# Editing a helical minibinder against a serine/threonine protein kinase

The starting design was a 67-residue minibinder that laid two helices against a serine/threonine protein kinase.

Target sequence: MTMKLIGKGAFTKAYLLDSGRVQLHTCCPIKESMAWGWFPDSDLFPKLTYVDVGVYEMDYLTRVTAPKRQLNKESYKLYKALQLVYGDYDAVDYFSIYKSFEKHLEGFNELEVMLEALDACSNWGTDIGFEISPRNISVDKDGNLILADCFFHRPTLTEVRSKK

Starting binder: REFTEEEEDLLQKRFKRTYKRFKRKFKGDKELISEKAQISFFRFAASLGGDSDEADDLFNEALAAAQ

Structure prediction before any mutation:
Amino acid sequence: MTMKLIGKGAFTKAYLLDSGRVQLHTCCPIKESMAWGWFPDSDLFPKLTYVDVGVYEMDYLTRVTAPKRQLNKESYKLYKALQLVYGDYDAVDYFSIYKSFEKHLEGFNELEVMLEALDACSNWGTDIGFEISPRNISVDKDGNLILADCFFHRPTLTEVRSKK
Amino acid sequence: REFTEEEEDLLQKRFKRTYKRFKRKFKGDKELISEKAQISFFRFAASLGGDSDEADDLFNEALAAAQ
């Protein structure tokens, strides 16, 4: 099986496999939580399968470069609301992100799923971050938003950055 | 150190959500549901920094309330 590097972030290298699936090599504990079933069952999140320690597989997801054009109307509304959470300077940990979700996602059907995802992340403690930009979202063929990489564990990020 | 009243309320509400979700996701597997709910509760309670004996009491209260 040959692998082609197609993406690289602070935590993760992404490889395109001959099968057309993507293999993630990552130290991110959030990806582990996704692979082991801690996250809610929802189309908002990529489906990760366990391959090995720090190695997961998922379907190839279309990158977002122009959210307004690529996302359907309902997903774009959700994306904009989530950007308000990301822009909330007080939303820096489990507690404050929770309150920010409640504030900015009021009236969204996705509020419960987002809180459930945050709860799953908090198994690693309260020092959890949320971010959203085109580089950490994807879109399906129907224009539905996929939150590919929007939660992170701050201590792990700090550790990774200190090794550089 | 004791958990604050706000922390106790949070633990109860968070547990109710997680227990409901695990029952929905893993229905038919009572042992797996119990194991995951327990792990989630105690890891989070530990991250808050409160007394571990009090966390045991709060878990039993939360479980009883969620039934």

The binder's first helix ran from the target's aromatic Tyr94, Phe95 and Tyr98, past its acidic Glu116 and Asp119, to its loop spanning Gly37 to Asp41. The second helix met the target at Trp36 and Trp38, along the stretch from Ser122 to Thr126, and at Tyr94 and Phe95.

All structures, and all gains, losses and ties, were estimated by computation rather than measured. Each mutant was made from the parent sequence, the best binder so far, and replaced it only by ranking higher.

## 1. Serine 40 to asparagine

The binder's Ser40, in the second helix, hydrogen-bonded to the target's Asn123. With asparagine there, the mutant ranked lower. Asn40 kept the bond and touched the target's Trp38, but the binder lost contacts at Thr18, Lys25 and Ser47, suggesting that the larger side chain nudged it out of place.

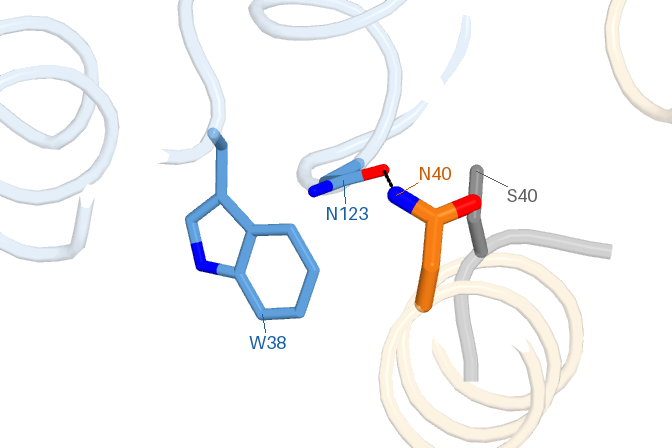
Serine 40 (gray) to asparagine (orange), with the target's Trp38 and Asn123 (blue). Here and below, any dashes link polar atoms that lie close in one sampled model; the discussion ignores those that don't recur across predictions.

## 2. Arginine 24 to lysine, phenylalanine 44 to valine

In the first helix, Arg24 formed a salt bridge with the target's Glu116; in the second, Phe44 lay against the target's Tyr94, Ser122 and Thr126. Predicted binding was reduced. Lys24 held no lasting contact, and Val44 only grazed the target. Either shortened side chain could have been responsible.

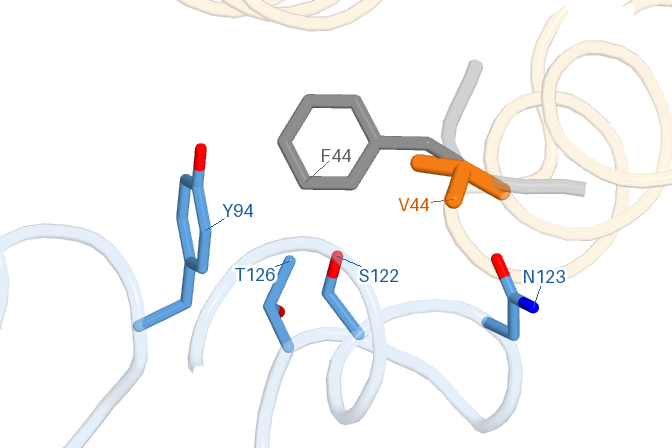
Phenylalanine 44 to valine, with the target's Tyr94, Ser122, Asn123 and Thr126.

## 3. Phenylalanine 44 to arginine

Here the ring beside the target's Tyr94 was exchanged for a flexible, charged side chain. The mutant came out far behind in the prediction. It could not be placed reliably on the target, so a preference for an aromatic ring here is only an inference.

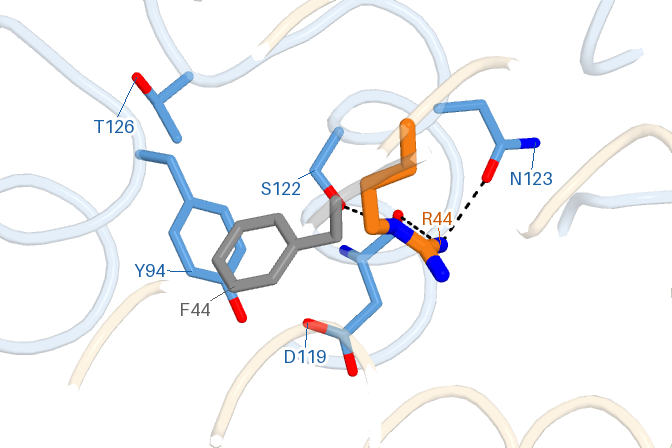
Phenylalanine 44 to arginine, with target residues including Tyr94, Ser122 and Thr126.

## 4. Arginine 24 to glutamine, leucine 48 to glutamine

Arg24 paired with the target's Glu116, while Leu48, in the second helix, rested on the target's Phe95. Together the edits were predicted to be strongly deleterious. Neither glutamine engaged the target consistently. Losing the charge pair, the hydrophobic contact or both probably explained the drop.

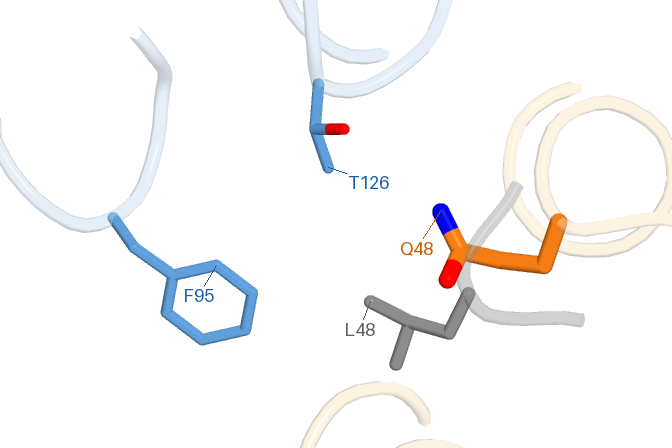
Leucine 48 to glutamine, with the target's Phe95 and Thr126.

## 5. Leucine 10 to isoleucine

Leu10, in the first helix, touched the target's Tyr94 and Phe95. The isoleucine mutant ranked higher and became the parent sequence. Ile10 remained hydrophobic but kept only the Phe95 contact, so the contacts did not explain the gain.

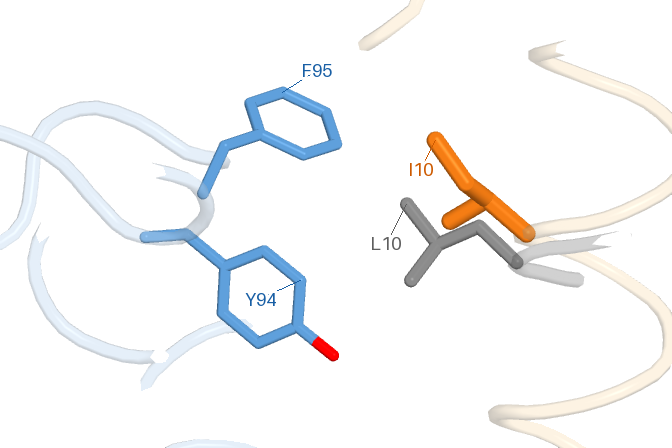
Leucine 10 to isoleucine, with the target's Tyr94 and Phe95.

## 6. Phenylalanine 26 to methionine, arginine 43 to lysine

Phe26, in the binder's loop, brushed the target's Gly37, and Arg43, in the second helix, leaned on the target's Asn123. Predicted binding was greatly reduced. Lys43 still reached Asn123, but Met26 had no stable partner, and the binder's Lys25 and Lys36 lost contacts with the target's loop. The Phe26 ring may have braced that region, though neither edit was tested alone.

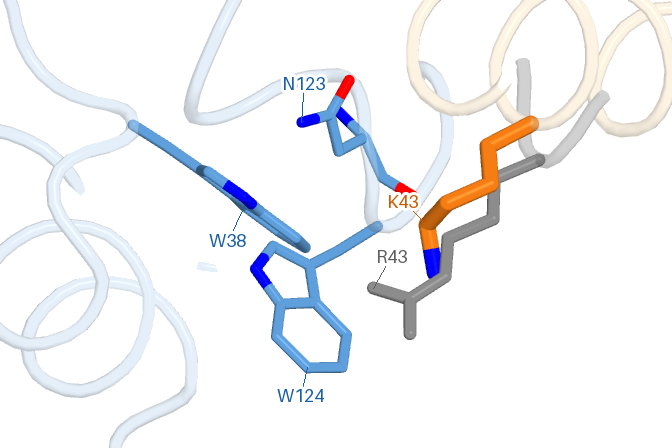
Arginine 43 to lysine, with the target's Trp38, Asn123 and Trp124.

## 7. Lysine 25 to tyrosine

From the end of the first helix, Lys25 hydrogen-bonded to the target's backbone at Gly37 and Phe39 and formed a salt bridge with its Asp41. The mutant was predicted to bind much more weakly. Tyr25 lay against the target's Pro40 and Asp41 and bonded to the Asp41 backbone, apparently a poor substitute for a charged amine that served several partners at once.

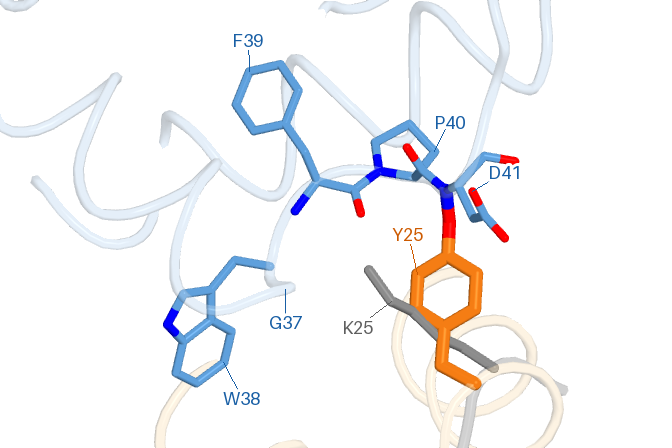
Lysine 25 to tyrosine, with the target's Gly37 through Asp41.

## 8. Glutamate 6 to aspartate, phenylalanine 22 to leucine

Both positions lay in the first helix, where Glu6 had no regular partner and Phe22 touched the target's Trp38. This mutant came out ahead in the prediction, and both edits were carried forward. Leu22 still met Trp38, which the binder's Ser40 now touched too, and Phe26 settled against the target's Gly37. The smaller leucine may have allowed a closer fit, but Asp6 could also have contributed.

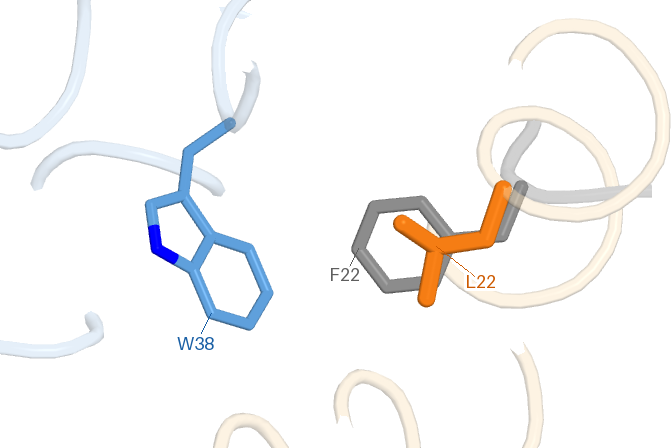
Phenylalanine 22 to leucine, with the target's Trp38.

## 9. Lysine 36 to tyrosine, leucine 48 to methionine

In the second helix, Lys36 bonded to the backbone of the target's Trp36 and lay along its Trp38, while Leu48 met its Phe95. The mutant ranked far lower. Both replacements preserved these contacts, leaving the drop unexplained.

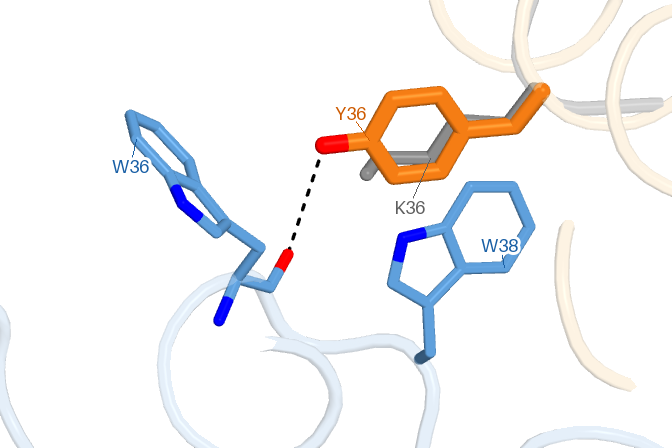
Lysine 36 to tyrosine, with the target's Trp36 and Trp38.

## 10. Lysine 20 to arginine, arginine 21 to valine

In the first helix, Lys20 made no sustained contact, whereas Arg21 bonded to the backbone of the target's Trp38 and touched its Pro40 and Glu116. The pair of edits was predicted to be beneficial and joined the parent sequence.

Arg20 formed salt bridges with the target's Glu112 and Glu116. Val21 gave up the hydrogen bond but still touched Pro40 and Glu116. Elsewhere, Thr18 gained contact with the target's Asp119, and Lys25 lost its bond to Gly37. Arginine plausibly reached the acidic patch better from position 20, although the two edits were not separated.

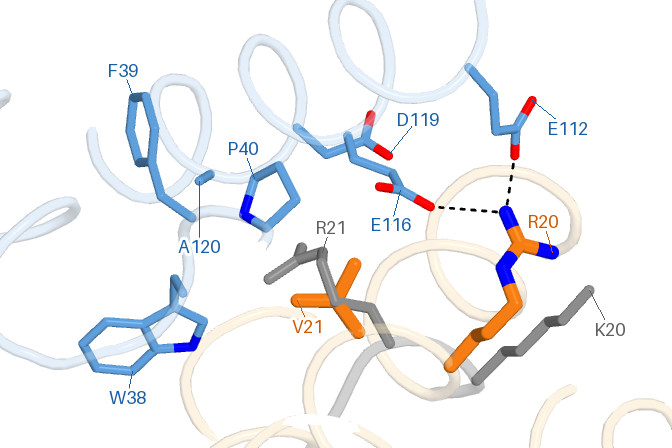
Lysine 20 to arginine and arginine 21 to valine, with target residues including Trp38, Pro40, Glu112 and Glu116.

## 11. Threonine 18 to isoleucine, alanine 45 to leucine

Thr18, in the first helix, sat against the target's Asp119; Ala45, in the second, had no consistent target partner. The mutant fell far behind in the prediction. Ile18 still touched Asp119 and Leu45 found no partner, while the binder's Arg14 and Arg17 each lost a hydrogen bond. A nonpolar group beside the acid, or extra bulk at position 45, may have disturbed the fit.

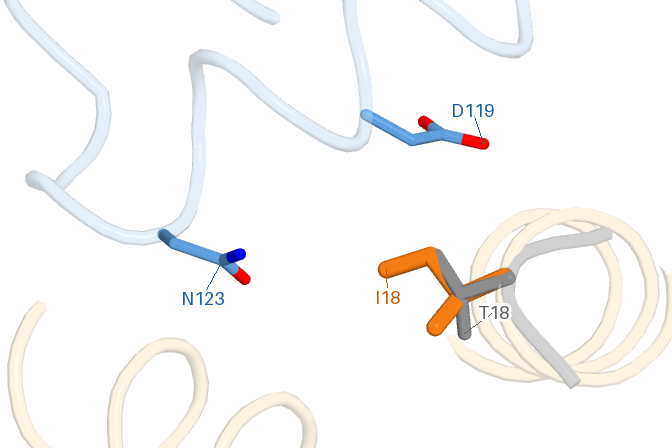
Threonine 18 to isoleucine, with the target's Asp119 and Asn123.

## 12. Leucine 11 to methionine

Leu11, in the first helix, made no persistent contact with the target. Predicted binding was essentially unchanged, and the parent sequence kept leucine. Met11 likewise stayed out of the interface, which probably explained why a similar hydrophobic residue was tolerated.

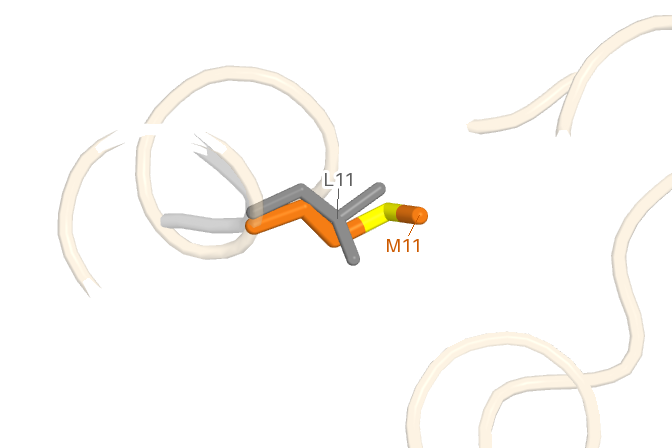
Leucine 11 to methionine, with no target residue near enough to draw.

## 13. Phenylalanine 26 to glycine, serine 40 to asparagine

Phe26 now rested on the target's Gly37, and Ser40 still bonded to the target's Asn123. These edits were predicted to be strongly deleterious. Gly26 lost the contact, Asn40 only skimmed the target, and the binder's Val21 and Lys25 lost some packing against the target's loop. Asparagine alone had already ranked lower in an earlier parent sequence, and glycine may have added a cost by loosening the binder's loop.

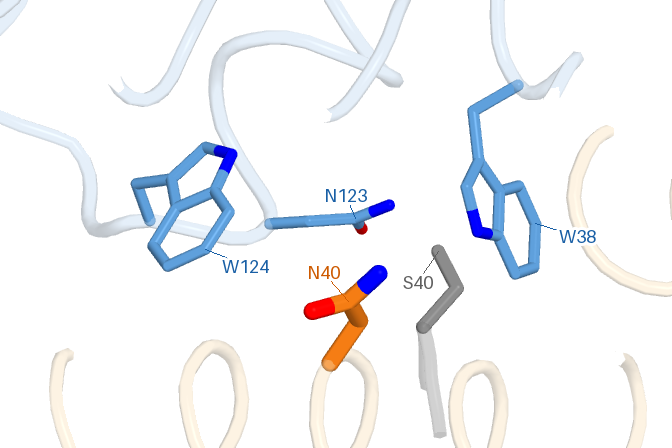
Serine 40 to asparagine, with the target's Trp38, Asn123 and Trp124.

## 14. Lysine 25 to leucine

Lys25 still touched the target's Gly37, bonded to its Phe39 backbone and paired with its Asp41. With leucine, predicted binding was sharply reduced. Only the Gly37 contact survived, and farther along the helix Arg14 and Arg17 lost hydrogen bonds. New contacts appeared, including a salt bridge from Asp6 to the target's Lys99, suggesting that the binder shifted once the amine was gone.

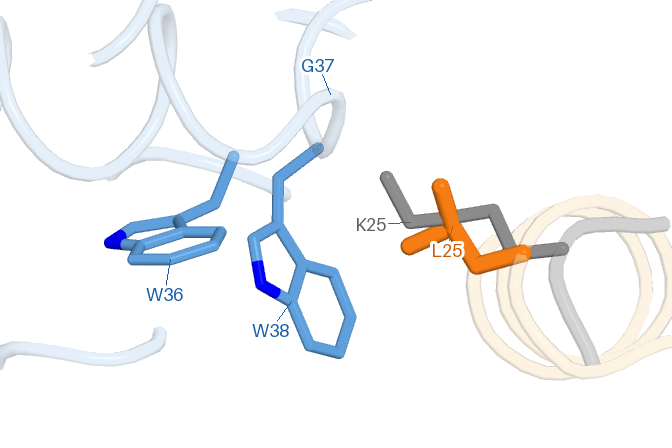
Lysine 25 to leucine, with the old binder overlaid on the new pose beside the target's Trp36, Gly37 and Trp38.

## 15. Lysine 25 to leucine, leucine 48 to isoleucine

In the parent sequence, Lys25 held the target's loop and Leu48 touched its Phe95. This mutant ranked far lower. Ile48 kept its contact, but Leu25 reached only the target's Gly37, and Arg14 and Arg17 again lost bonds. Removing the lysine was probably enough to account for the result.

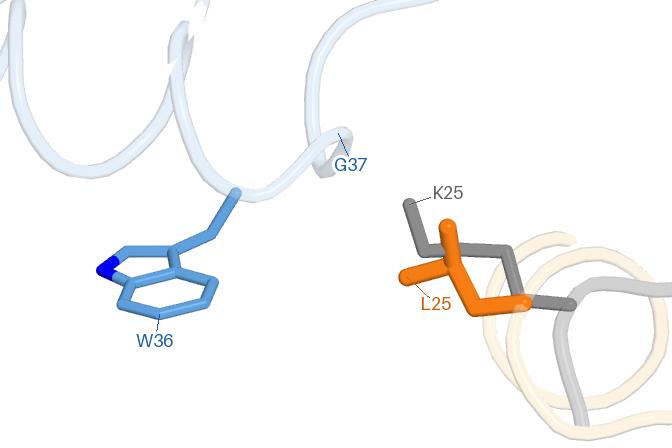
Lysine 25 to leucine, with the old binder overlaid on the new pose near the target's Trp36 and Gly37.

## 16. Lysine 25 to leucine, serine 40 to asparagine

Lys25 paired with the target's Asp41, and Ser40 bonded to its Asn123. The mutant was predicted to bind far more weakly. Asn40 retained its bond, and Leu25 touched the target's Gly37 and Trp38, but the salt bridge was gone. As with every replacement of Lys25, nonpolar contact seemed unable to make up for the missing charge.

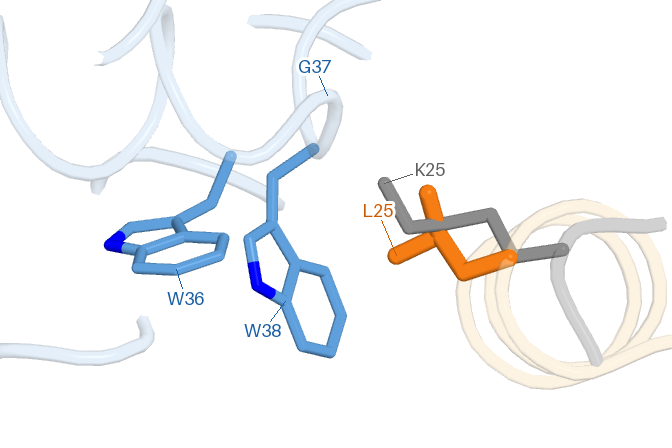
Lysine 25 to leucine, with the target's Trp36, Gly37 and Trp38 and the old binder superimposed on the new pose.

## The final design

The best design was mutant 10, which ranked far higher than the start and had a confidently predicted interface. It carried glutamate 6 to aspartate, leucine 10 to isoleucine, lysine 20 to arginine, arginine 21 to valine and phenylalanine 22 to leucine.

Final binder: REFTEDEEDILQKRFKRTYRVLKRKFKGDKELISEKAQISFFRFAASLGGDSDEADDLFNEALAAAQ

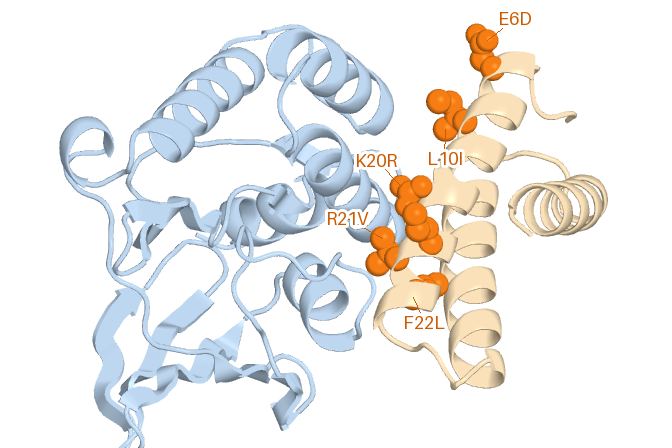
The final complex, with the target pale blue, the binder pale orange and side chains that differ from the start as orange spheres.

## What this target wants from a binder

The predictions favored positive side chains along the first helix, facing the target's acids. The clearest case was Lys25, which met both Asp41 and the target's loop backbone. Arg20 reached the target's Glu112 and Glu116, with a compact valine beside it at 21. Arg14 and Arg17 formed a network around the target's Asp119, though neither was edited.

Against the target's Tyr94 and Phe95, the predictions favored hydrophobic groups: isoleucine at binder position 10, phenylalanine at 44 and, on evidence from paired edits only, leucine at 48. They preferred a small serine at 40, facing the target's Asn123. Paired edits also supported leucine at 22 and keeping Thr18, Phe26, Lys36 and Arg43.

The predictions argued against uncharged replacements at 25, arginine at 44 and asparagine at 40. They also warned against judging an edit by its local contacts alone, since several mutants preserved those and still ranked far lower.